User: The target is the glycine cleavage system protein GcvH from Candidatus Legionella polyplacis.

Target sequence: MKKNYQLRFTDTHEWIETNNSKEIYKIGITNYAQKTLGDLIFINFSIKKYQTIKTKDIIAIIESIKAASDIYSPINGTVIEINKNVEHDPSIINHDPYDAGWLVKIKPTNINDIKNLLDQNQYEKLLNS

Starting antibody Fv, numbered sequentially along each chain: VH: EVQLLESGGDLIQPGGSLRLSCAASGVTLSKYSFSWVRQAPGKGLEWVSIIAGSGATNYADSVKGRFTISRDNSKNTLYLQMHSLRAEDTAVYYCARLDLLRGSAVWGKGTTVTVSS VL: DIVMTQSPSFLSASVGDRVTITCRASQGIIKALAWYQQKPGKAPKLLIQAASSLHSGVPSRFSGSGSGTEFTLTISSLQPEDFATYYCQQSKDLPFTFGQGTKVEIK

Predicted starting complex, target first:
């Protein structure tokens, strides 16, 4: 419950953790995204540790038995860590998309850019509109 | 800029074979899912086939066993091999990049297959 | 296969009219639905993804709604360039079927 209030969202179904005062934030895909994709079998990260990336850069291509989808960076920043557990077992994303299913840790270039992302109420409105 | 260009459409007799090509630029085929979608004259869109980045394939029942989707990563080119062609296969054939969450935003301009009786 | 049924198949309207097109799925598809616009001789153009999310560069007069089995594309104020055929497509289960299309003509 409290985790959802600490998240910001994209209209492309990524989340970013907005923990106060921290320089390193987690990125993943939403519960809606993993349900729509179905059972995940592959994730192919398009980025490397310490790479600088921009908003809307592809960070991974995720694949279910049905097809694939691009996963975009919600923000400008530097890649700090890629989740090797998810790389080994993408089904973690299906079971726990907001916690164990994180994909990438990023150090944002400008933390104020998070203000441009959807809060939970705005994201839920996007899904229900 | 991602661009897709189909070729290989032709006039062919029933029972014949034809291979369509879709040349891609600005995108690496092995990283994404690509579809063939066809449209018979004056009719609606019909999904035909998909190949995922992993190489997994699926087909519409109407073409299963007769059509094969494939790709050549060295040429960055998608193929649709068609056998045992029927009059009802007459259509414009499009290739499109499919993103499962976002639909198909990138399409080729199409190539026309005519199977005359 | 999931059957997608569009209504109406044909529609005539004036510039400025509000136009509504519906799409019904034979099974629940959550929000795994896209809307496409196609003009004669052209490839389809993506308008709406995930039932309600407007694709980049699409005018805001287009909107989508729905979940489950019932979906709607709305054009709030029809423009001359909106003369086209509109298709829905589900992406819940293979094969990814299209609706039969709705042709919109301007009076």
């Amino acid at each position: 419950m409290k985790k959802n209030y600490q998240l910001r969202f994209t209209d492309t179904h990524e989340w970013i953790e907005t923990n106060n005062s921290k320089e390193i934030y987690k990125i993943g895909i939403t519960n809606y995204a993993q349900k729509t994709l179905g059972d995940l079998i592959f994730i192919n990260f398009s980025i490397k540790k310490y790479q600088t990336i921009k908003t809307k850069d592809i960070i991974a291509i995720i694949e279910s038995i049905k097809a694939a989808s691009d996963i975009y960076s919600p923000i400008n920043g530097t890649v700090i860590e890629i989740n090797k557990n998810v790389e080994h077992d993408p089904s973690i994303i299906n079971h726990d998309p907001y916690d164990a299913g994180w994909l990438v840790k990023i150090k944002p270039t400008n933390i104020n850019d998070i203000k441009n992302l959807l809060d939970q109420n705005q994201y839920e409105k996007l899904l229900n509109s | 800029e991602v661009q897709l260009l189909e070729s290989g459409g032709d006039l062919i007799q029933p029972g014949g074979s034809l291979r369509l090509s879709c040349a891609a630029s600005g995108v690496t085929l092995s990283k994404y899912s690509f579809s063939w979608v066809r449209q018979a004259p004056g009719k609606g869109l019909e999904w035909v086939s998909i190949i995922a980045g992993s190489g997994a394939t699926n087909y519409a029942d109407s073409v299963k066993g007769r059509f094969t989707i494939s790709r050549d990563n060295s040429k960055n080119t998608l193929y649709l091999q068609m056998h045992s062609l029927r009059a009802e296969d007459t259509a414009v054939y499009y290739c499109a990049r499919l993103d499962l969450l976002r639909g198909s935003a990138v399409w080729g301009k199409g190539t026309t297959v005519t199977v005359s009786s | 296969d999931i059957v997608m049924t569009q209504s109406p198949s044909f529609l005539s309207a004036s510039v400025g009219d509000r136009v509504t097109i519906t799409c019904r799925a034979s099974q629940g598809i959550i929000k795994a639905l896209a809307w496409y616009q196609q003009k004669p001789g052209k490839a389809p153009k993506l308008l709406i993804q995930a039932a309600s999310s407007l694709h980049s560069g699409v005018p805001s007069r287009f909107s989508g709604s729905g979940s489950g089995t019932e979906f709607t594309l709305t054009i709030s104020s029809l423009q001359p360039e909106d003369f086209a055929t509109y298709y829905c497509q589900q992406s819940k289960d293979l094969p990814f079927t299209f609706g039969q299309g709705t042709k919109v003509e301007i009076k």

Model: All structures here are computed models of target and binder, and all binding outcomes are predictions drawn from them, not measurements.

User: The first trial is S to Q at heavy-chain position 33, in CDR-H1. The serine hydrogen-bonds to the backbone of target A68. Does the mutation reduce predicted binding?

Model: Yes, it reduces it sharply, and the model no longer places the antibody reliably. Glutamine can also form hydrogen bonds, but it is probably too long for a spot so close to the target's backbone. The starting design remains the running best.

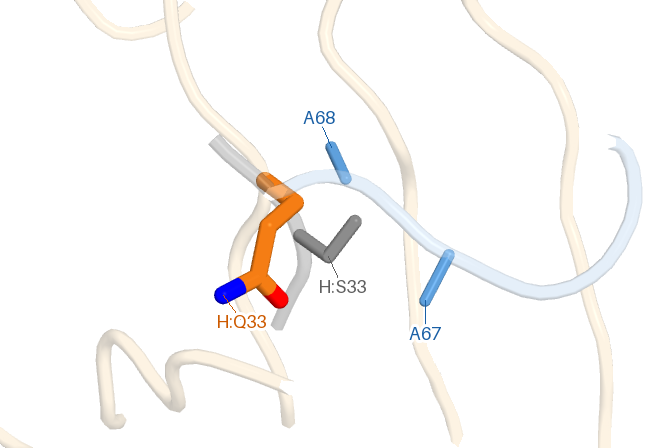
S to Q at heavy-chain position 33 beside target A67 and A68, with the old side chain gray, the new one orange and target residues blue. Throughout, dashed lines are the polar contacts of just the one model drawn; the discussion ignores those that don't recur across predictions.

User: Next come S to T at heavy-chain position 54, in CDR-H2, and A to S at light-chain position 32, in CDR-L1. The serine rests on target F42 and hydrogen-bonds to E63 through both side chain and backbone. The alanine only grazes target Y32 and T36. Is this variant predicted to bind weaker than the running best, or stronger?

Model: Probably neither; the predictions are roughly equal. The threonine keeps F42 and the backbone bond and reaches target I41, but loses the side-chain bond. The new serine makes no lasting contact. Elsewhere, heavy-chain Y32 gains contacts with target A68 and D70, and heavy-chain L101 with H13, while heavy-chain L100 leaves L37. Gains and losses may cancel, and neither mutation is kept.

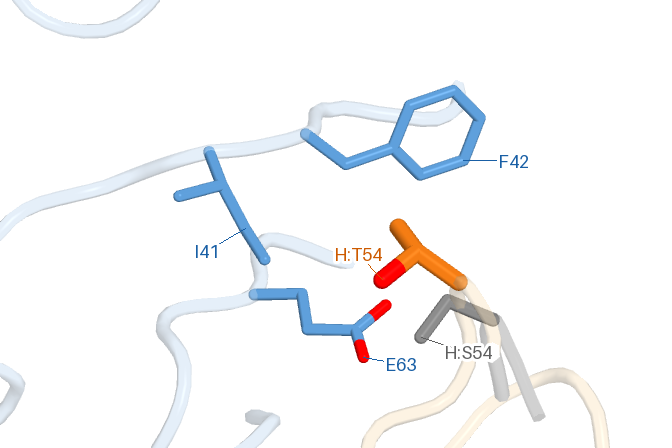
S to T at heavy-chain position 54, with target I41, F42 and E63.

User: Take S to A at that same heavy-chain position 54, with R to T at heavy-chain position 102, in CDR-H3. The arginine forms a salt bridge with target E14, lies against T12 and Y72, and hydrogen-bonds to S69 and the backbones of T12 and D70. Classify the effect on predicted binding as increased, decreased, or unchanged.

Model: Essentially unchanged, in the prediction. Alanine retains F42 and the backbone bond to E63. Threonine still touches T12 and Y72 but makes none of the arginine's polar contacts. Again heavy-chain L101 gains target H13 and heavy-chain L100 loses L37. The salt bridge and the serine's hydroxyl both look dispensable, but the running best stays.

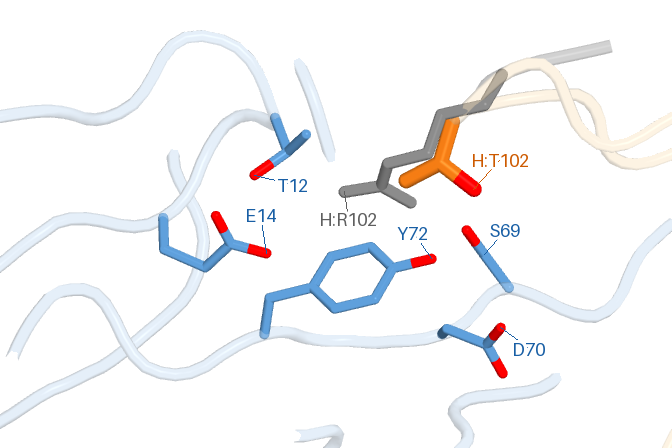
R to T at heavy-chain position 102, with target T12, E14, S69, D70 and Y72.

User: This trial pairs D to A at heavy-chain position 99 with R to Q at heavy-chain position 102. The aspartate sits against target S69 and hydrogen-bonds to it and to the backbone of D70, close to D70's own negative charge. The arginine has the contacts just described. Does the pair reduce predicted binding?

Model: Yes, severely, with no trustworthy pose, so it is dropped. Since position 102 accepted threonine, losing the aspartate's hydrogen bonds is the likelier cause, outweighing any relief of charge repulsion. This trial cannot separate the two mutations, though.

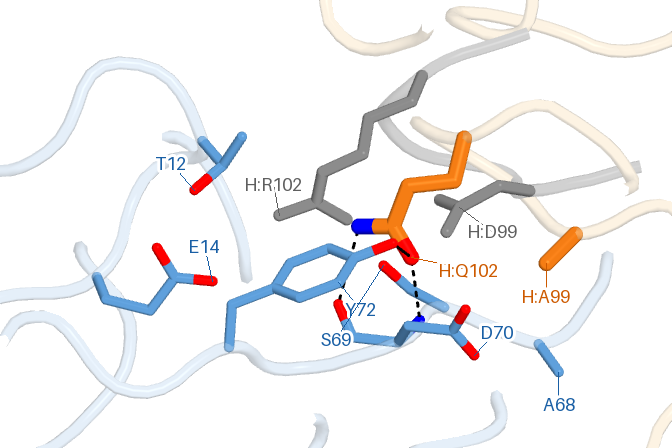
D to A at heavy-chain position 99 and R to Q at 102, with target T12, E14, A68, S69, D70 and Y72.

User: Now L to H at heavy-chain position 100, with K to R at light-chain position 31. The leucine contacts target L37, K66 and A67 and makes a backbone-to-backbone hydrogen bond with A68. The lysine lies along target Y32 and L127 and bonds to the L127 backbone. Would predicted binding be weaker than for the running best, or stronger?

Model: Weaker, most likely, and the model cannot settle on a pose. A polar histidine may suit the leucine's largely nonpolar surroundings poorly, or arginine's broader tip may not fit by L127. Either could be responsible, and neither is carried forward.

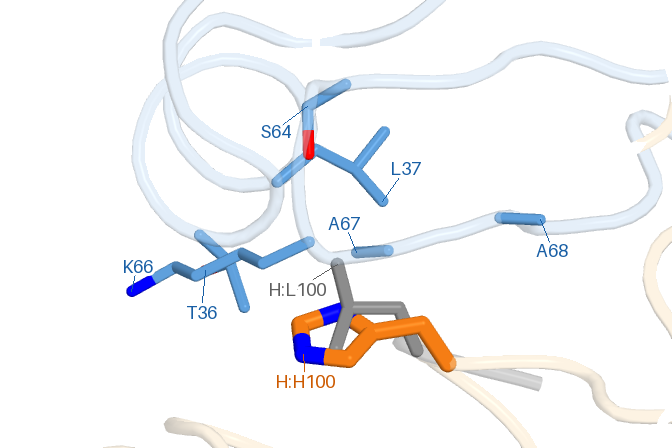
L to H at heavy-chain position 100, with target T36, L37, S64, K66, A67 and A68.

User: Consider A to G at light-chain position 32, where the alanine just brushes target Y32 and T36. Is modeled binding increased, decreased, or unchanged?

Model: Decreased, by prediction, and the placement becomes uncertain. Such faint contacts hardly explain that. Serine was tolerated here in an earlier pair, so perhaps the loop needs a small side chain and becomes too flexible with glycine. The alanine stays.

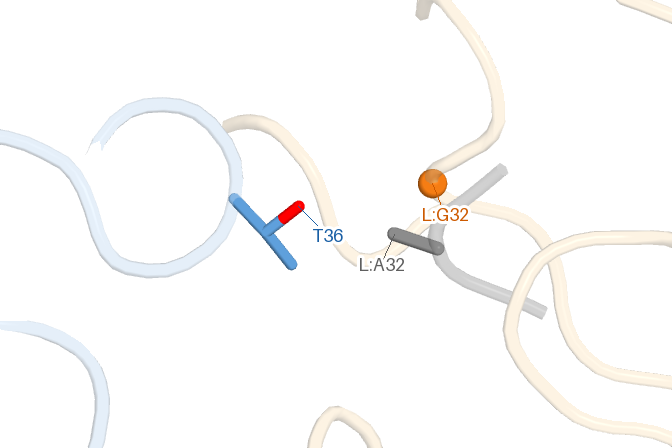
A to G at light-chain position 32, with target T36.

User: What about L to P at heavy-chain position 100, giving up the leucine that touches target L37, K66 and A67 and bonds to the A68 backbone? Is it expected to reduce binding?

Model: No, predicted binding holds. Proline contacts only A67, and the backbone bond disappears. Its ring may compensate by stiffening CDR-H3 while keeping the position nonpolar. The running best is still the starting design.

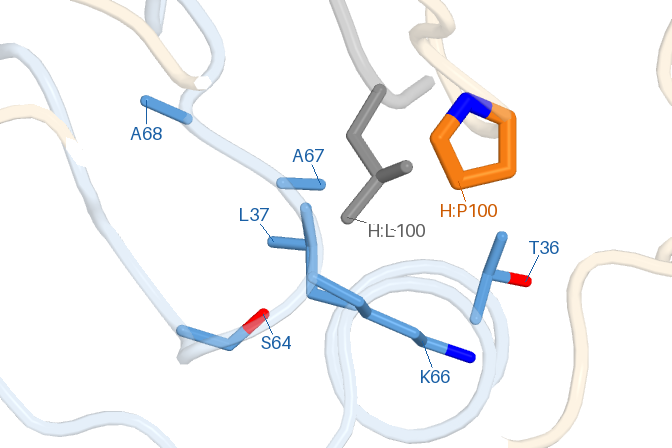
L to P at heavy-chain position 100, with target T36, L37, S64, K66, A67 and A68.

User: Suppose that same L to P at heavy-chain position 100 comes with L to F at heavy-chain position 98, where the leucine scarcely reaches target A67 and A68. Is this variant predicted to bind weaker than the running best, or stronger?

Model: Stronger, most likely. The phenylalanine only skims A67, but the proline now meets target T36 as well as A67, and heavy-chain Y32 gains a hydrogen bond to target D70. Proline alone was neutral, so phenylalanine makes the difference, at least alongside it. It may brace the loop from within. Both mutations enter the new running best.

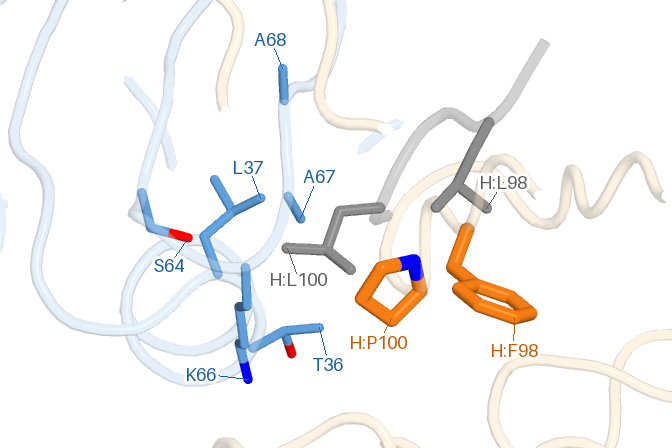
L to F at heavy-chain position 98 and L to P at 100, with target T36, L37, S64, K66, A67 and A68.

User: The next mutation is S to T at light-chain position 91, in CDR-L3. In the running best, this serine's backbone hydrogen-bonds to target K66. How would you classify the computed effect on binding?

Model: Predicted to be about unchanged. The threonine has no consistent contact with the target, so that bond seems expendable, perhaps because neighboring light-chain residues also hold K66. The serine is retained.

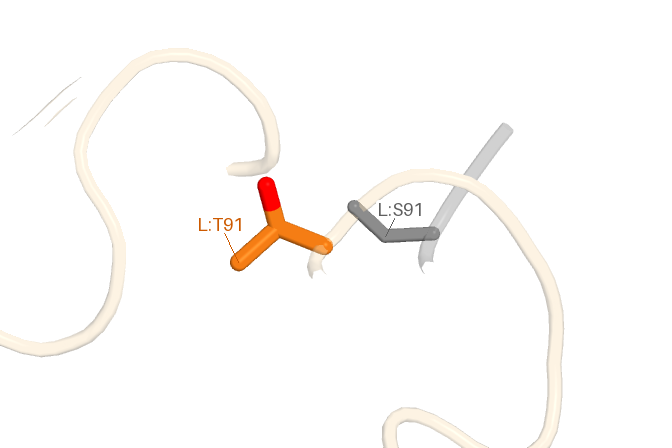
S to T at light-chain position 91, with no target residue near enough to be drawn.

User: Then R to H at heavy-chain position 102. In the running best, the arginine pairs with target E14, rests on Y72 and bonds to the backbones of T12 and D70. Is the mutation expected to reduce binding?

Model: No, it increases predicted binding and joins the running best. Histidine sits against T12 and Y72 and keeps the bond to the D70 backbone, without the salt bridge. A compact ring plausibly fits here with less loss of flexibility than arginine, while offering a hydrogen bond that threonine lacked.

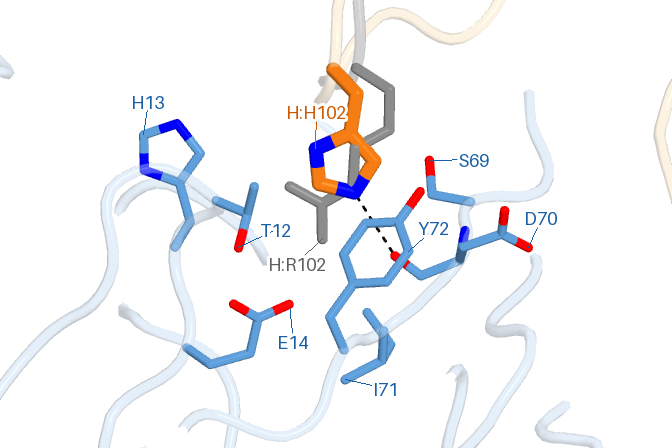
R to H at heavy-chain position 102, with target T12, H13, E14, S69, D70, I71 and Y72.

User: And D to H at heavy-chain position 99? The aspartate currently touches and hydrogen-bonds to target S69. Would predicted binding be weaker than for the running best, or stronger?

Model: Much weaker, most likely, with no dependable pose. The variant with alanine here also fared badly, which suggests that the site wants a short hydrogen-bond acceptor for S69. Alanine cannot accept one, and histidine is probably too bulky. The aspartate stays.

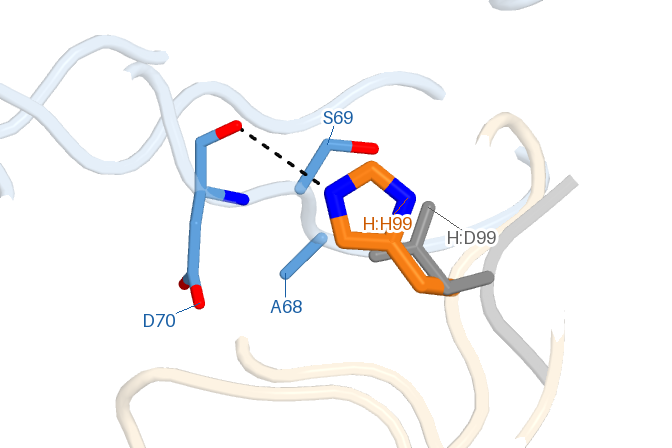
D to H at heavy-chain position 99, with target A68, S69 and D70.

User: Take F to K at light-chain position 96, in CDR-L3, where the phenylalanine lies against target K66. Classify the effect as increased, decreased, or unchanged.

Model: Greatly decreased, in the prediction, and no convincing complex emerges. An aromatic ring is a good partner for a lysine's long, positively tipped side chain. The mutation removes that surface and probably sets like charges together. It is not kept.

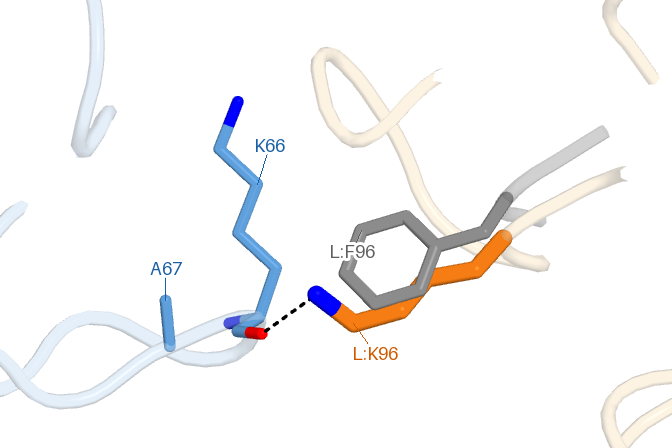
F to K at light-chain position 96, with target K66 and A67.

User: This trial combines L to I at heavy-chain position 101 with D to S at light-chain position 93. The leucine nestles among target H13, Y32, A33, T36, L37 and S69, while the aspartate is at the fringe of K66. Does the pair reduce predicted binding?

Model: Yes, by a large margin. Isoleucine keeps H13, A33, L37 and S69 and adds a backbone bond to S69, but loses target Y32 and T36. Heavy-chain H102 also loses its bond to the D70 backbone. The serine remains marginal to K66. Isoleucine's earlier branching may fit the pocket badly, although removing a negative charge near K66 could contribute. Both mutations are discarded.

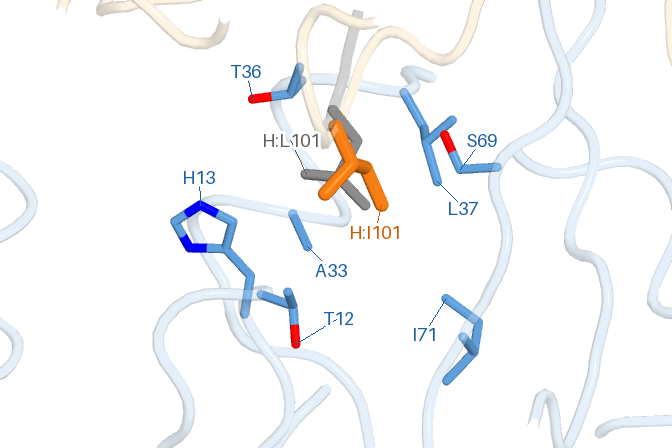
L to I at heavy-chain position 101, with target T12, H13, A33, T36, L37, S69 and I71.

User: Now I to D at light-chain position 30, in CDR-L1. In the running best, the isoleucine leans on target Y32 and K35. Is the variant predicted to bind weaker, or stronger?

Model: Much stronger, most likely, and it becomes the running best. The aspartate forms no stable contact with the target, so direct contacts do not explain the gain. Longer-range attraction to target K35 is one possibility, as is a more favorable loop shape.

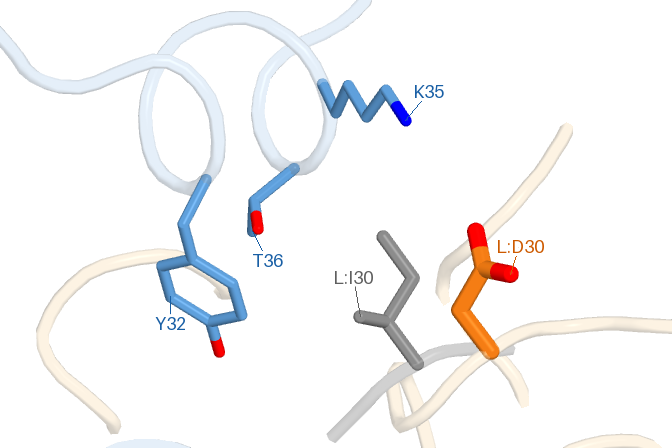
I to D at light-chain position 30, with target Y32, K35 and T36.

User: Which design is best overall?

Model: That last variant, which has a confidently modeled interface and is predicted to bind far better than the start. It carries L to F at heavy-chain position 98, L to P at 100 and R to H at 102, plus I to D at light-chain position 30.

Its sequence is: VH: EVQLLESGGDLIQPGGSLRLSCAASGVTLSKYSFSWVRQAPGKGLEWVSIIAGSGATNYADSVKGRFTISRDNSKNTLYLQMHSLRAEDTAVYYCARFDPLHGSAVWGKGTTVTVSS VL: DIVMTQSPSFLSASVGDRVTITCRASQGIDKALAWYQQKPGKAPKLLIQAASSLHSGVPSRFSGSGSGTEFTLTISSLQPEDFATYYCQQSKDLPFTFGQGTKVEIK

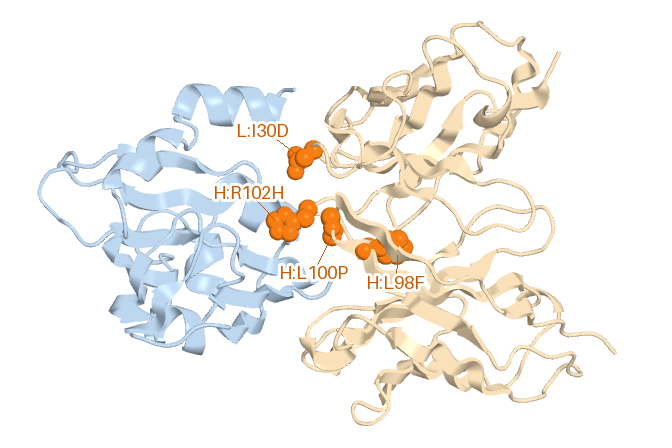
The whole final complex, with the target pale blue, the binder pale orange and the side chains that differ from the start as orange spheres.

User: What does this target want from a binder?

Model: The predictions favor a close fit along the target's stretch from K66 to D70. That means a small heavy-chain S33 by A67, heavy-chain D99 accepting a hydrogen bond from S69, and an aromatic light-chain F96 against K66, which the backbones of light-chain S91 and K92 also bond to.

In CDR-H3, they favor F98 together with P100, a leucine at 101 to fill the pocket around target H13, Y32, A33, T36 and L37, and a histidine at 102 against target T12 and Y72. At the edges, light-chain position 30 does better with aspartate than isoleucine, and heavy-chain position 54 appears to accept various small residues that keep the backbone bond to target E63.

The predictions argue against a long side chain at heavy-chain position 33, replacing heavy-chain D99, a positive charge at light-chain position 96 and glycine at light-chain position 32. Histidine at heavy-chain 100, isoleucine at heavy-chain 101, arginine at light-chain 31 and serine at light-chain 93 are suspect too, though each appears only in a pair. Extra contacts are no guarantee, since predicted binding improves even as the salt bridge to target E14 and the packing at light-chain position 30 are given up.